Biochemist: The target is the J domain of chloroplastic chaperone protein dnaJ 20 from Arabidopsis thaliana: SFYDLLGVTESVTLPEIKQAYKQLARKYHPDVSPPDRVEEYTDRFIRVQEAYETLSDPRRRVLYDRDL

The starting minibinder is: MKEVFDLMREVAEAAKDMREKFLRILRSAIEAYEEGDYEDADLLVAILANALVTYLEKSGKPEDIKLAKKLKREAKKAIKELRELAAQ

A model of the two together, with the target as the first chain:
């Protein structure tokens, strides 16, 4: 689930979603990511970003939760 | 900032297999910048620049390697600008 991707529970608040996203996204920063696995890390980041965009928007989050 | 975004778009649109993935990150970076979220824009520009440079360097073509060097320079300038804006 998107909650699993961000490492949070379904009761998470918006500030906590943003905090989890920023902490997780730092591992994709080029200073710390493996240079020979950039495409894999880019794909992982895109999934993390989709989770953040969905859960951080209240309307999209309601729709996402309904389809679980 | 227009310069780095235009260059990133040029590279992303030429990368058929990764085009939509790169453009998604680029759109998010531009939106963050336009909304004044300069810390988020900084992170997104850094991630996308690294991905685009890696993509270009894997081709091995001299024109792509030259473009990768230009993108590194423009991304470095853009990140410096974003960090200065975030410090205000």
């Amino acid at each position: 689930s998107f909650y699993d991707l961000l490492g949070v529970t379904e009761s998470v608040t918006l500030p906590e979603i943003k905090q989890a996203y920023k902490q997780l996204a730092r591992k994709y920063h080029p200073d710390v990511s493996p240079p020979d696995r950039v495409e894999e890390y880019t794909d992982r980041f895109i999934r993390v970003q989709e989770a953040y965009e969905t859960l951080s928007d209240p309307r999209r989050r309601v729709l996402y939760d309904r389809d679980l | 900032m227009k310069e780095v975004f235009d260059l990133m778009r040029e590279v992303a649109e030429a990368a058929k297999d990764m085009r939509e993935k790169f453009l998604r990150i680029l759109r998010s970076a531009i939106e963050a910048y336009e909304e004044g979220d300069y810390e988020d824009a900084d992170l997104l520009v850094a991630i996308l620049a690294n991905a685009l440079v890696t993509y270009l360097e894997k081709s091995g073509k001299p024109e792509d390697i030259k473009l990768a060097k230009k993108l590194k320079r423009e991304a470095k300038k853009a990140i410096k600008e974003l960090r200065e804006l975030a410090a205000q």

Structural biologist: Every structure and outcome here is predicted, with no binding measurements involved.

Biochemist: What comes of changing the binder's Glu39 to Gln and Asn50 to Ile?

Structural biologist: On helix 3, Glu39 forms a salt bridge with target Lys22, and Asn50 rests on target Pro30. The pair is predicted to diminish binding greatly. The variant cannot be placed reliably on the target, so contacts offer no explanation. The starting design stays.

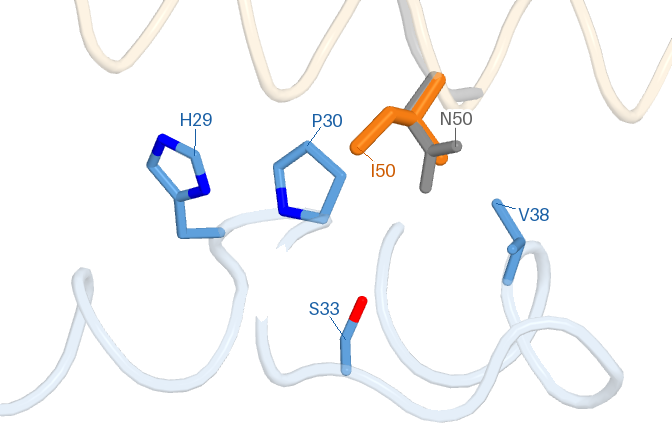
Asn50 to Ile, overlaid on the earlier pose, with the old side chain gray, the new one orange, and target His29, Pro30, Ser33 and Val38 blue. Dashes in these pictures mark polar contacts in a single prediction; only those that persist from model to model count as bonds in the text.

Biochemist: And Leu43 to Asp, on the same helix?

Structural biologist: Leu43 lies against target Ala25 and His29. This replacement is expected to enhance affinity greatly and is carried forward. Aspartate keeps those contacts and adds a salt bridge to target Arg26. That charge pairing may explain the gain, though helix 2 contacts also shift.

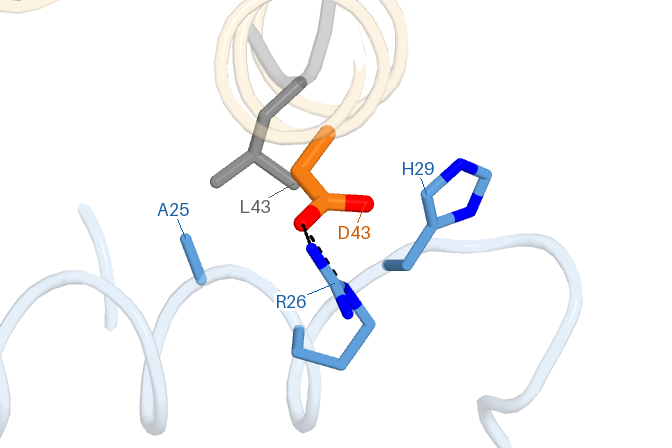
Leu43 to Asp beside target Ala25, Arg26 and His29.

Biochemist: What about Asp40 to Leu with Asn50 to Arg?

Structural biologist: Asp40 pairs with target Lys22 and Arg26, while Asn50 now hydrogen-bonds to target Thr42. The combination is computed to be favorable and becomes the best design so far. Leucine meets target Tyr21 and Lys22, and arginine lies along target Pro30 and Val38. Added packing may help, but neither replacement can be credited alone.

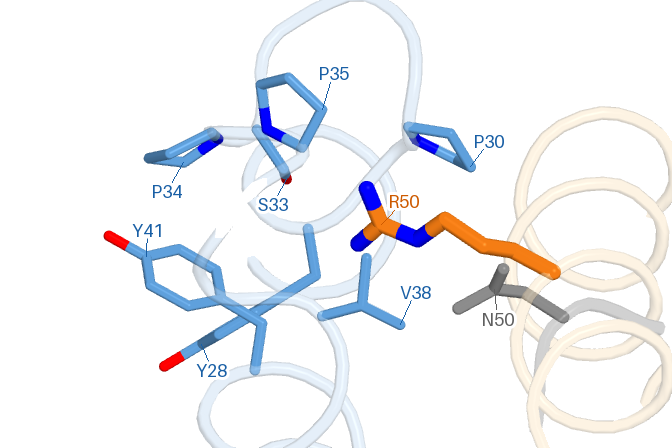
Asn50 to Arg near target Pro30, Ser33, Val38 and Tyr41.

Biochemist: How do Arg27 to Ala and Asp43 to Gln fare?

Structural biologist: Arg27, on helix 2, makes a salt bridge to target Glu53, as Asp43 does to target Arg26. By the model, this variant is less likely to bind, and it is dropped. Alanine loses steady contact, and glutamine packs without pairing charges. Either loss could matter.

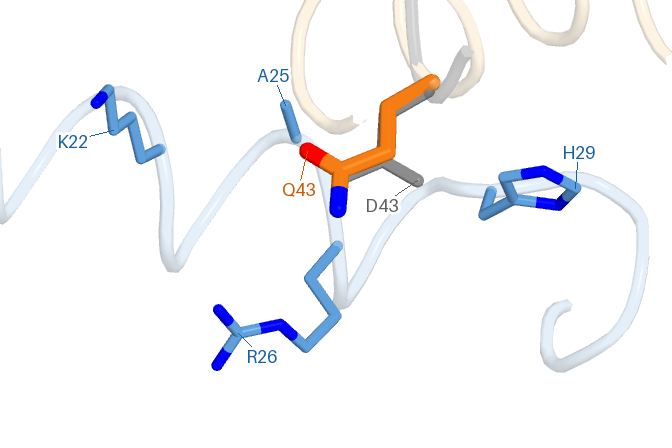
Asp43 to Gln beside target Ala25, Arg26 and His29.

Biochemist: What does Ile47 to Asn do?

Structural biologist: Ile47, on helix 3, sits against target Ala25, Tyr28 and Phe45. Predicted binding is about unchanged, so isoleucine stays. Asparagine keeps the aromatic contacts and hydrogen-bonds to the backbone of target Ala25, and binder Arg50 gains hydrogen bonds too. Contacts lost elsewhere may offset these.

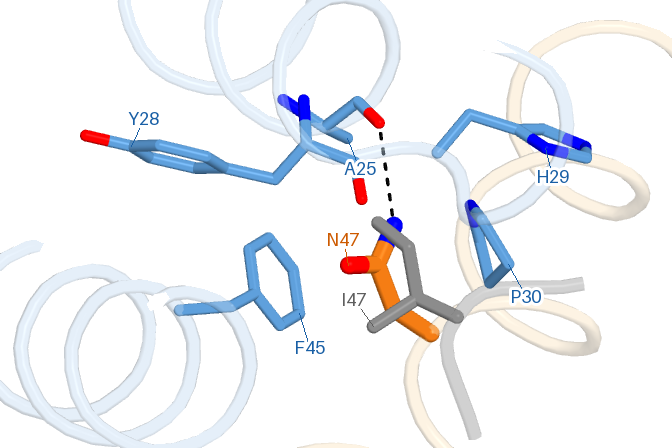
Ile47 to Asn among target Ala25, Tyr28 and Phe45.

Biochemist: And Glu35 to Asp, on helix 2?

Structural biologist: Glu35 forms a salt bridge with target Lys18. The replacement is computed to be neutral and is not kept. The shorter side chain loses the bridge, suggesting that it contributes little.

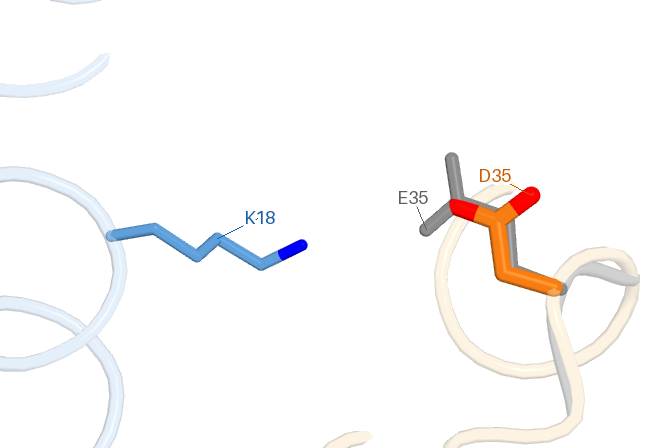
Glu35 to Asp near target Lys18.

Biochemist: What follows from Leu40 to Ala with Ile47 to Phe?

Structural biologist: Leu40 touches target Tyr21 and Lys22, and Ile47 touches target Ala25, Tyr28 and Phe45. The pair is expected to reduce affinity and is set aside. Alanine loses Tyr21, while phenylalanine trades Ala25 for target Tyr41 and Thr42. Lost packing or added bulk could be responsible.

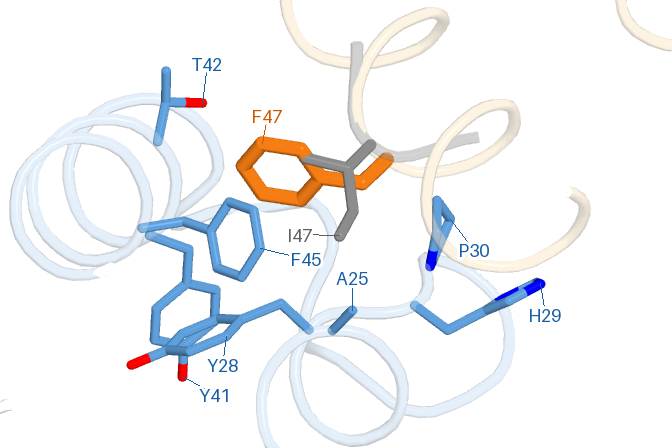
Ile47 to Phe among target Tyr28, Tyr41, Thr42 and Phe45.

Biochemist: How about Leu40 to Lys with Lys58 to Arg?

Structural biologist: Leu40 has those same partners, and Lys58, further along helix 3, pairs with target Glu39. This round is computed to be unfavorable, so neither is kept. Both new residues retain their partners, leaving the cause unclear, though a positive charge beside target Lys22 may be repelled.

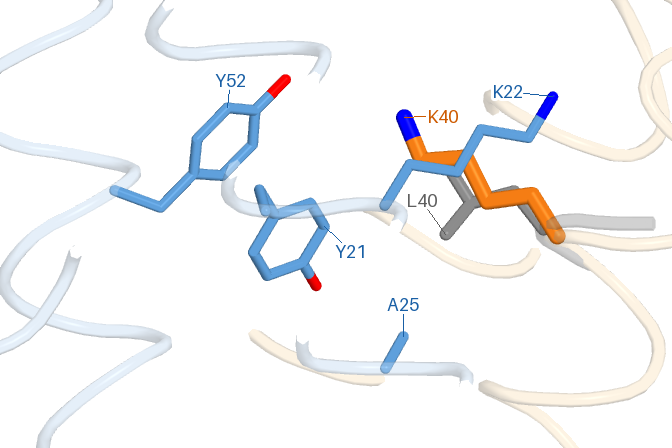
Leu40 to Lys beside target Tyr21 and Lys22.

Biochemist: And Arg83 to Glu, on helix 4?

Structural biologist: Arg83 forms a salt bridge with target Asp31. Expected affinity holds about level, and arginine stays. The bridge disappears, along with binder Asp42's hydrogen bond to target His29, so both seem dispensable.

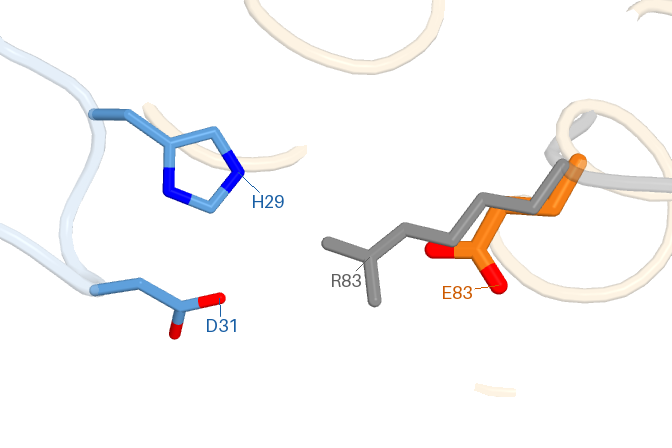
Arg83 to Glu near target His29 and Asp31.

Biochemist: What happens with Asp43 to Leu, restoring the starting residue?

Structural biologist: Asp43 contacts target Ala25, Arg26 and His29. The model finds binding about equally likely, and aspartate stays. Leucine covers the same residues without the Arg26 salt bridge, while binder Asp37 and Glu39 gain bridges to target Lys18 and Lys22, respectively. These may compensate, so aspartate's earlier advantage appears to depend on its surroundings.

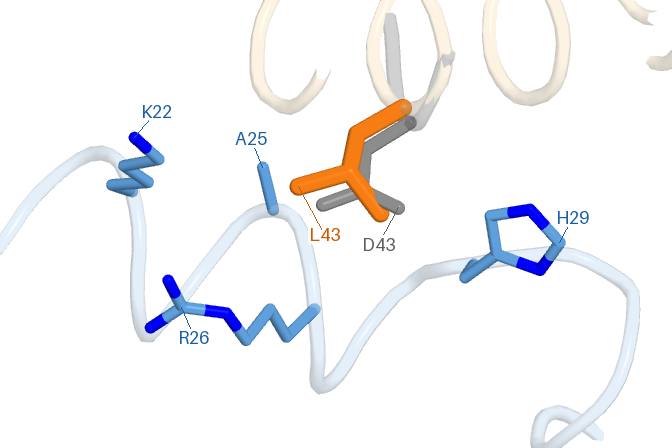
Asp43 to Leu beside target Ala25, Arg26 and His29.

Biochemist: And Asp43 to Glu together with Ala46 to Val?

Structural biologist: Asp43 pairs with target Arg26, and Ala46, a helical turn away, nestles against target His29 and Pro30. This is predicted to diminish binding sharply and is discarded. Glutamate loses the salt bridge and the contact with target Ala25, while valine keeps alanine's partners. Either larger side chain might fit poorly around His29.

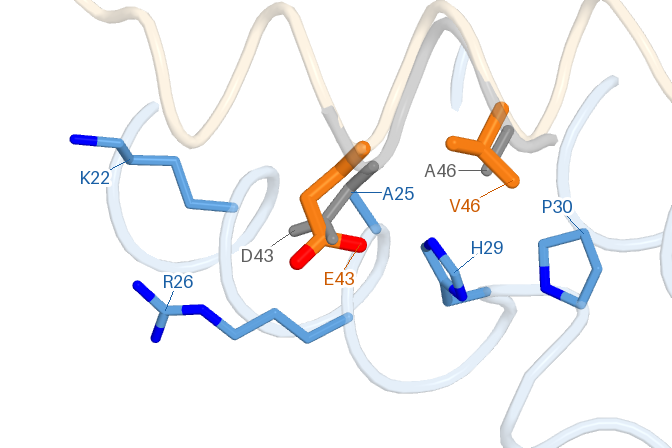
Asp43 to Glu and Ala46 to Val near target Arg26, His29 and Pro30.

Biochemist: What about Lys21 to Ile with Asp43 to Ala?

Structural biologist: Lys21, on helix 2, leans on target Ile46, and Asp43 spans target Ala25, Arg26 and His29. The pair is expected to reduce affinity and is dropped. Isoleucine adds target Gln49, but alanine reaches only Ala25. That reduced coverage is a plausible cause, though the two effects are not separated.

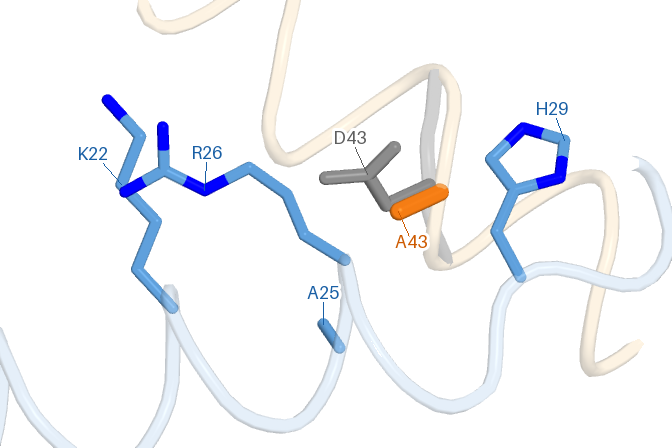
Asp43 to Ala beside target Ala25, Arg26 and His29.

Biochemist: How do Arg24 to Lys and Glu39 to Asp compare?

Structural biologist: Arg24, on helix 2, pairs with target Glu53, and binder Glu39 now pairs with target Arg26. Computed binding is much the same, so neither is adopted. Lysine still touches Glu53 and aspartate only grazes Arg26. Both salt bridges vanish, apparently at little cost.

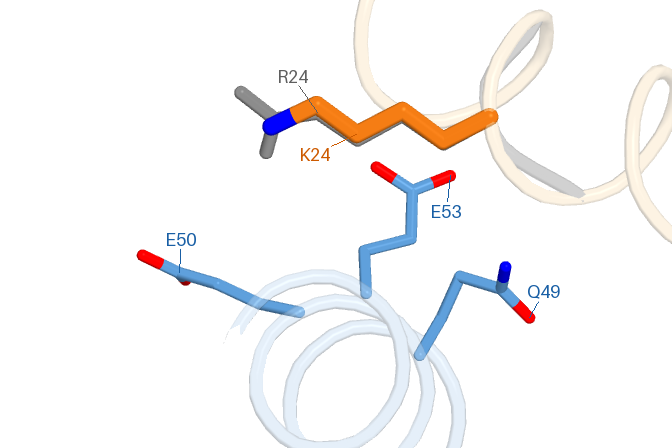
Arg24 to Lys near target Gln49, Glu50 and Glu53.

Biochemist: And Ile47 to Glu?

Structural biologist: Ile47 occupies the patch formed by target Ala25, Tyr28 and Phe45. The replacement is computed to be unfavorable and is not kept. Glutamate touches target Tyr28, Pro30 and Phe45 and hydrogen-bonds to the backbone of target His29. Placing a charge in this largely nonpolar spot probably costs more than that bond returns.

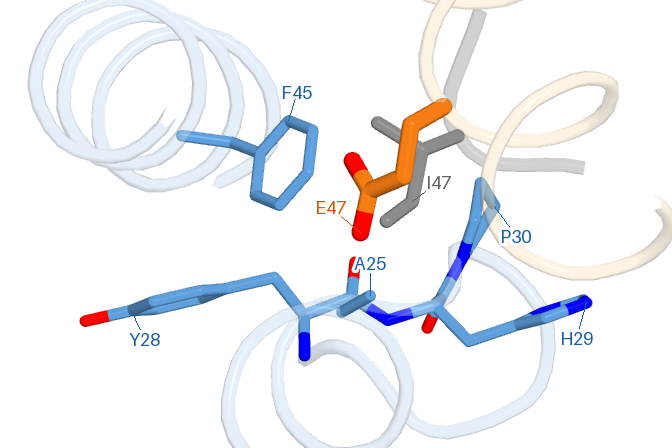
Ile47 to Glu among target Tyr28, His29, Pro30 and Phe45.

Biochemist: What of Val11 to Ile and Lys61 to Asp?

Structural biologist: Val11, on helix 1, and Lys61, in a loop, have no lasting contact with the target. Predicted binding hardly moves, and neither is retained. The new residues also stay clear of the target, which likely explains it.

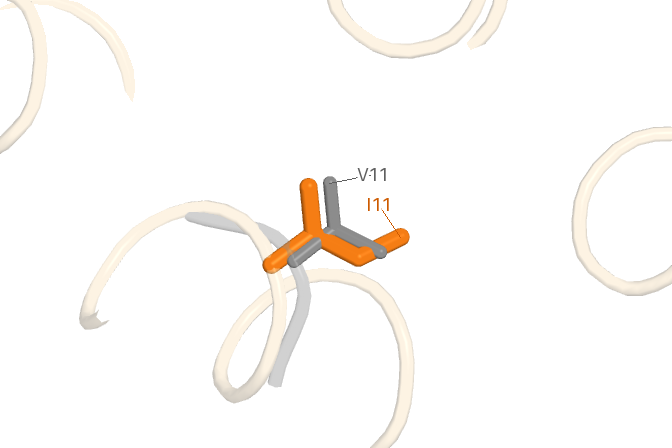
Val11 to Ile, with no target residue near enough to draw.

Biochemist: And Lys21 to Pro with Ile47 to Asn?

Structural biologist: Lys21 rests on target Ile46, and Ile47 on target Ala25, Tyr28 and Phe45. Expected affinity roughly matches the best design so far, which stands. Proline only brushes Ile46, and asparagine again bonds to the Ala25 backbone. Proline often disturbs helices, but no net penalty shows here.

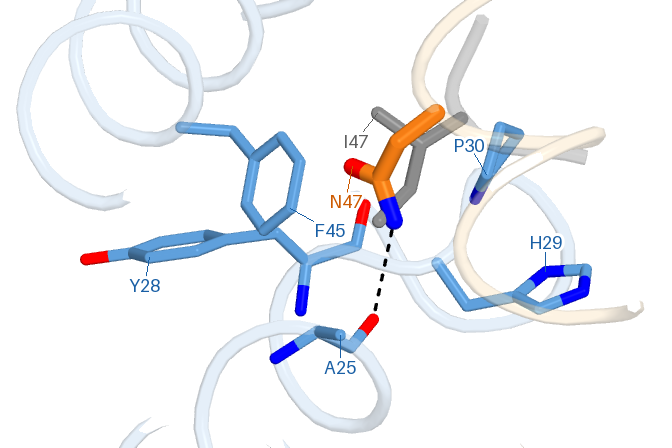
Ile47 to Asn beside target Ala25, Tyr28 and Phe45.

Biochemist: What about Arg24 to Ser with Ile47 to Asn?

Structural biologist: Arg24 pairs with target Glu53 and bonds through its backbone to target Gln49, while Ile47 sits on the same patch as before. The combination is predicted to boost binding and is kept. Serine retains the backbone bond and adds side-chain hydrogen bonds to Gln49 and Glu53. Asparagine bonds to the target's Ala25 backbone and touches Phe45. Since asparagine alone is neutral, serine seems to make the difference, perhaps through its short-range hydrogen bonds, though it may need asparagine alongside.

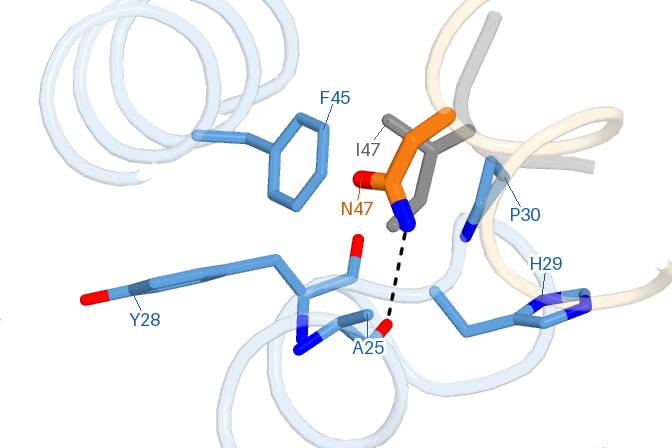
Ile47 to Asn near target Ala25, Tyr28 and Phe45.

Biochemist: Which design is best overall?

Structural biologist: The one carrying Ser24, Leu40, Asp43, Asn47 and Arg50, which by the model is far more likely to bind than the start: MKEVFDLMREVAEAAKDMREKFLSILRSAIEAYEEGDYELADDLVANLARALVTYLEKSGKPEDIKLAKKLKREAKKAIKELRELAAQ

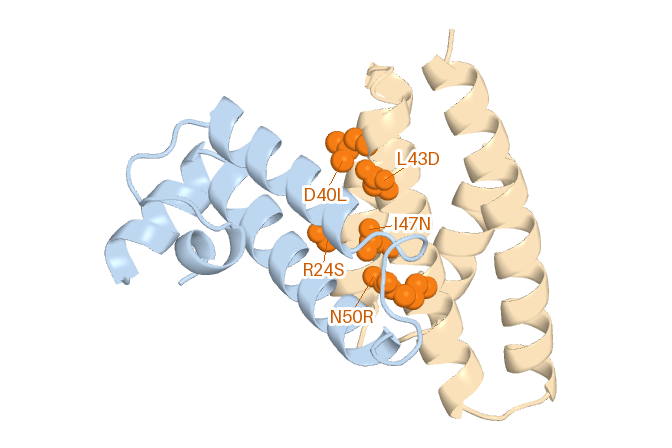
The whole final complex, with the target pale blue, the binder pale orange and side chains that differ from the start as orange spheres.

Biochemist: So what does this target want from a binder?

Structural biologist: The predictions favor an interface carried by binder helices 2 and 3. At position 24, they favor a small hydrogen-bonding side chain facing target Gln49 and Glu53, at least alongside Asn47. Position 47 accepts isoleucine or asparagine, both uncharged and moderately sized, against target Phe45. Position 43 suits aspartate beside target Arg26, although leucine does as well once Leu40 and Arg50 are present. Those two are favored as a pair, with leucine against target Lys22 and arginine stretching over target Pro30, Val38 and Tyr41.

The predictions disfavor glutamate at 47. From paired replacements only, they also caution against alanine or lysine at 40, glutamine, glutamate or alanine at 43, valine at 46, phenylalanine at 47 and isoleucine at 50. The salt bridges from binder positions 35 and 83 appear to matter little.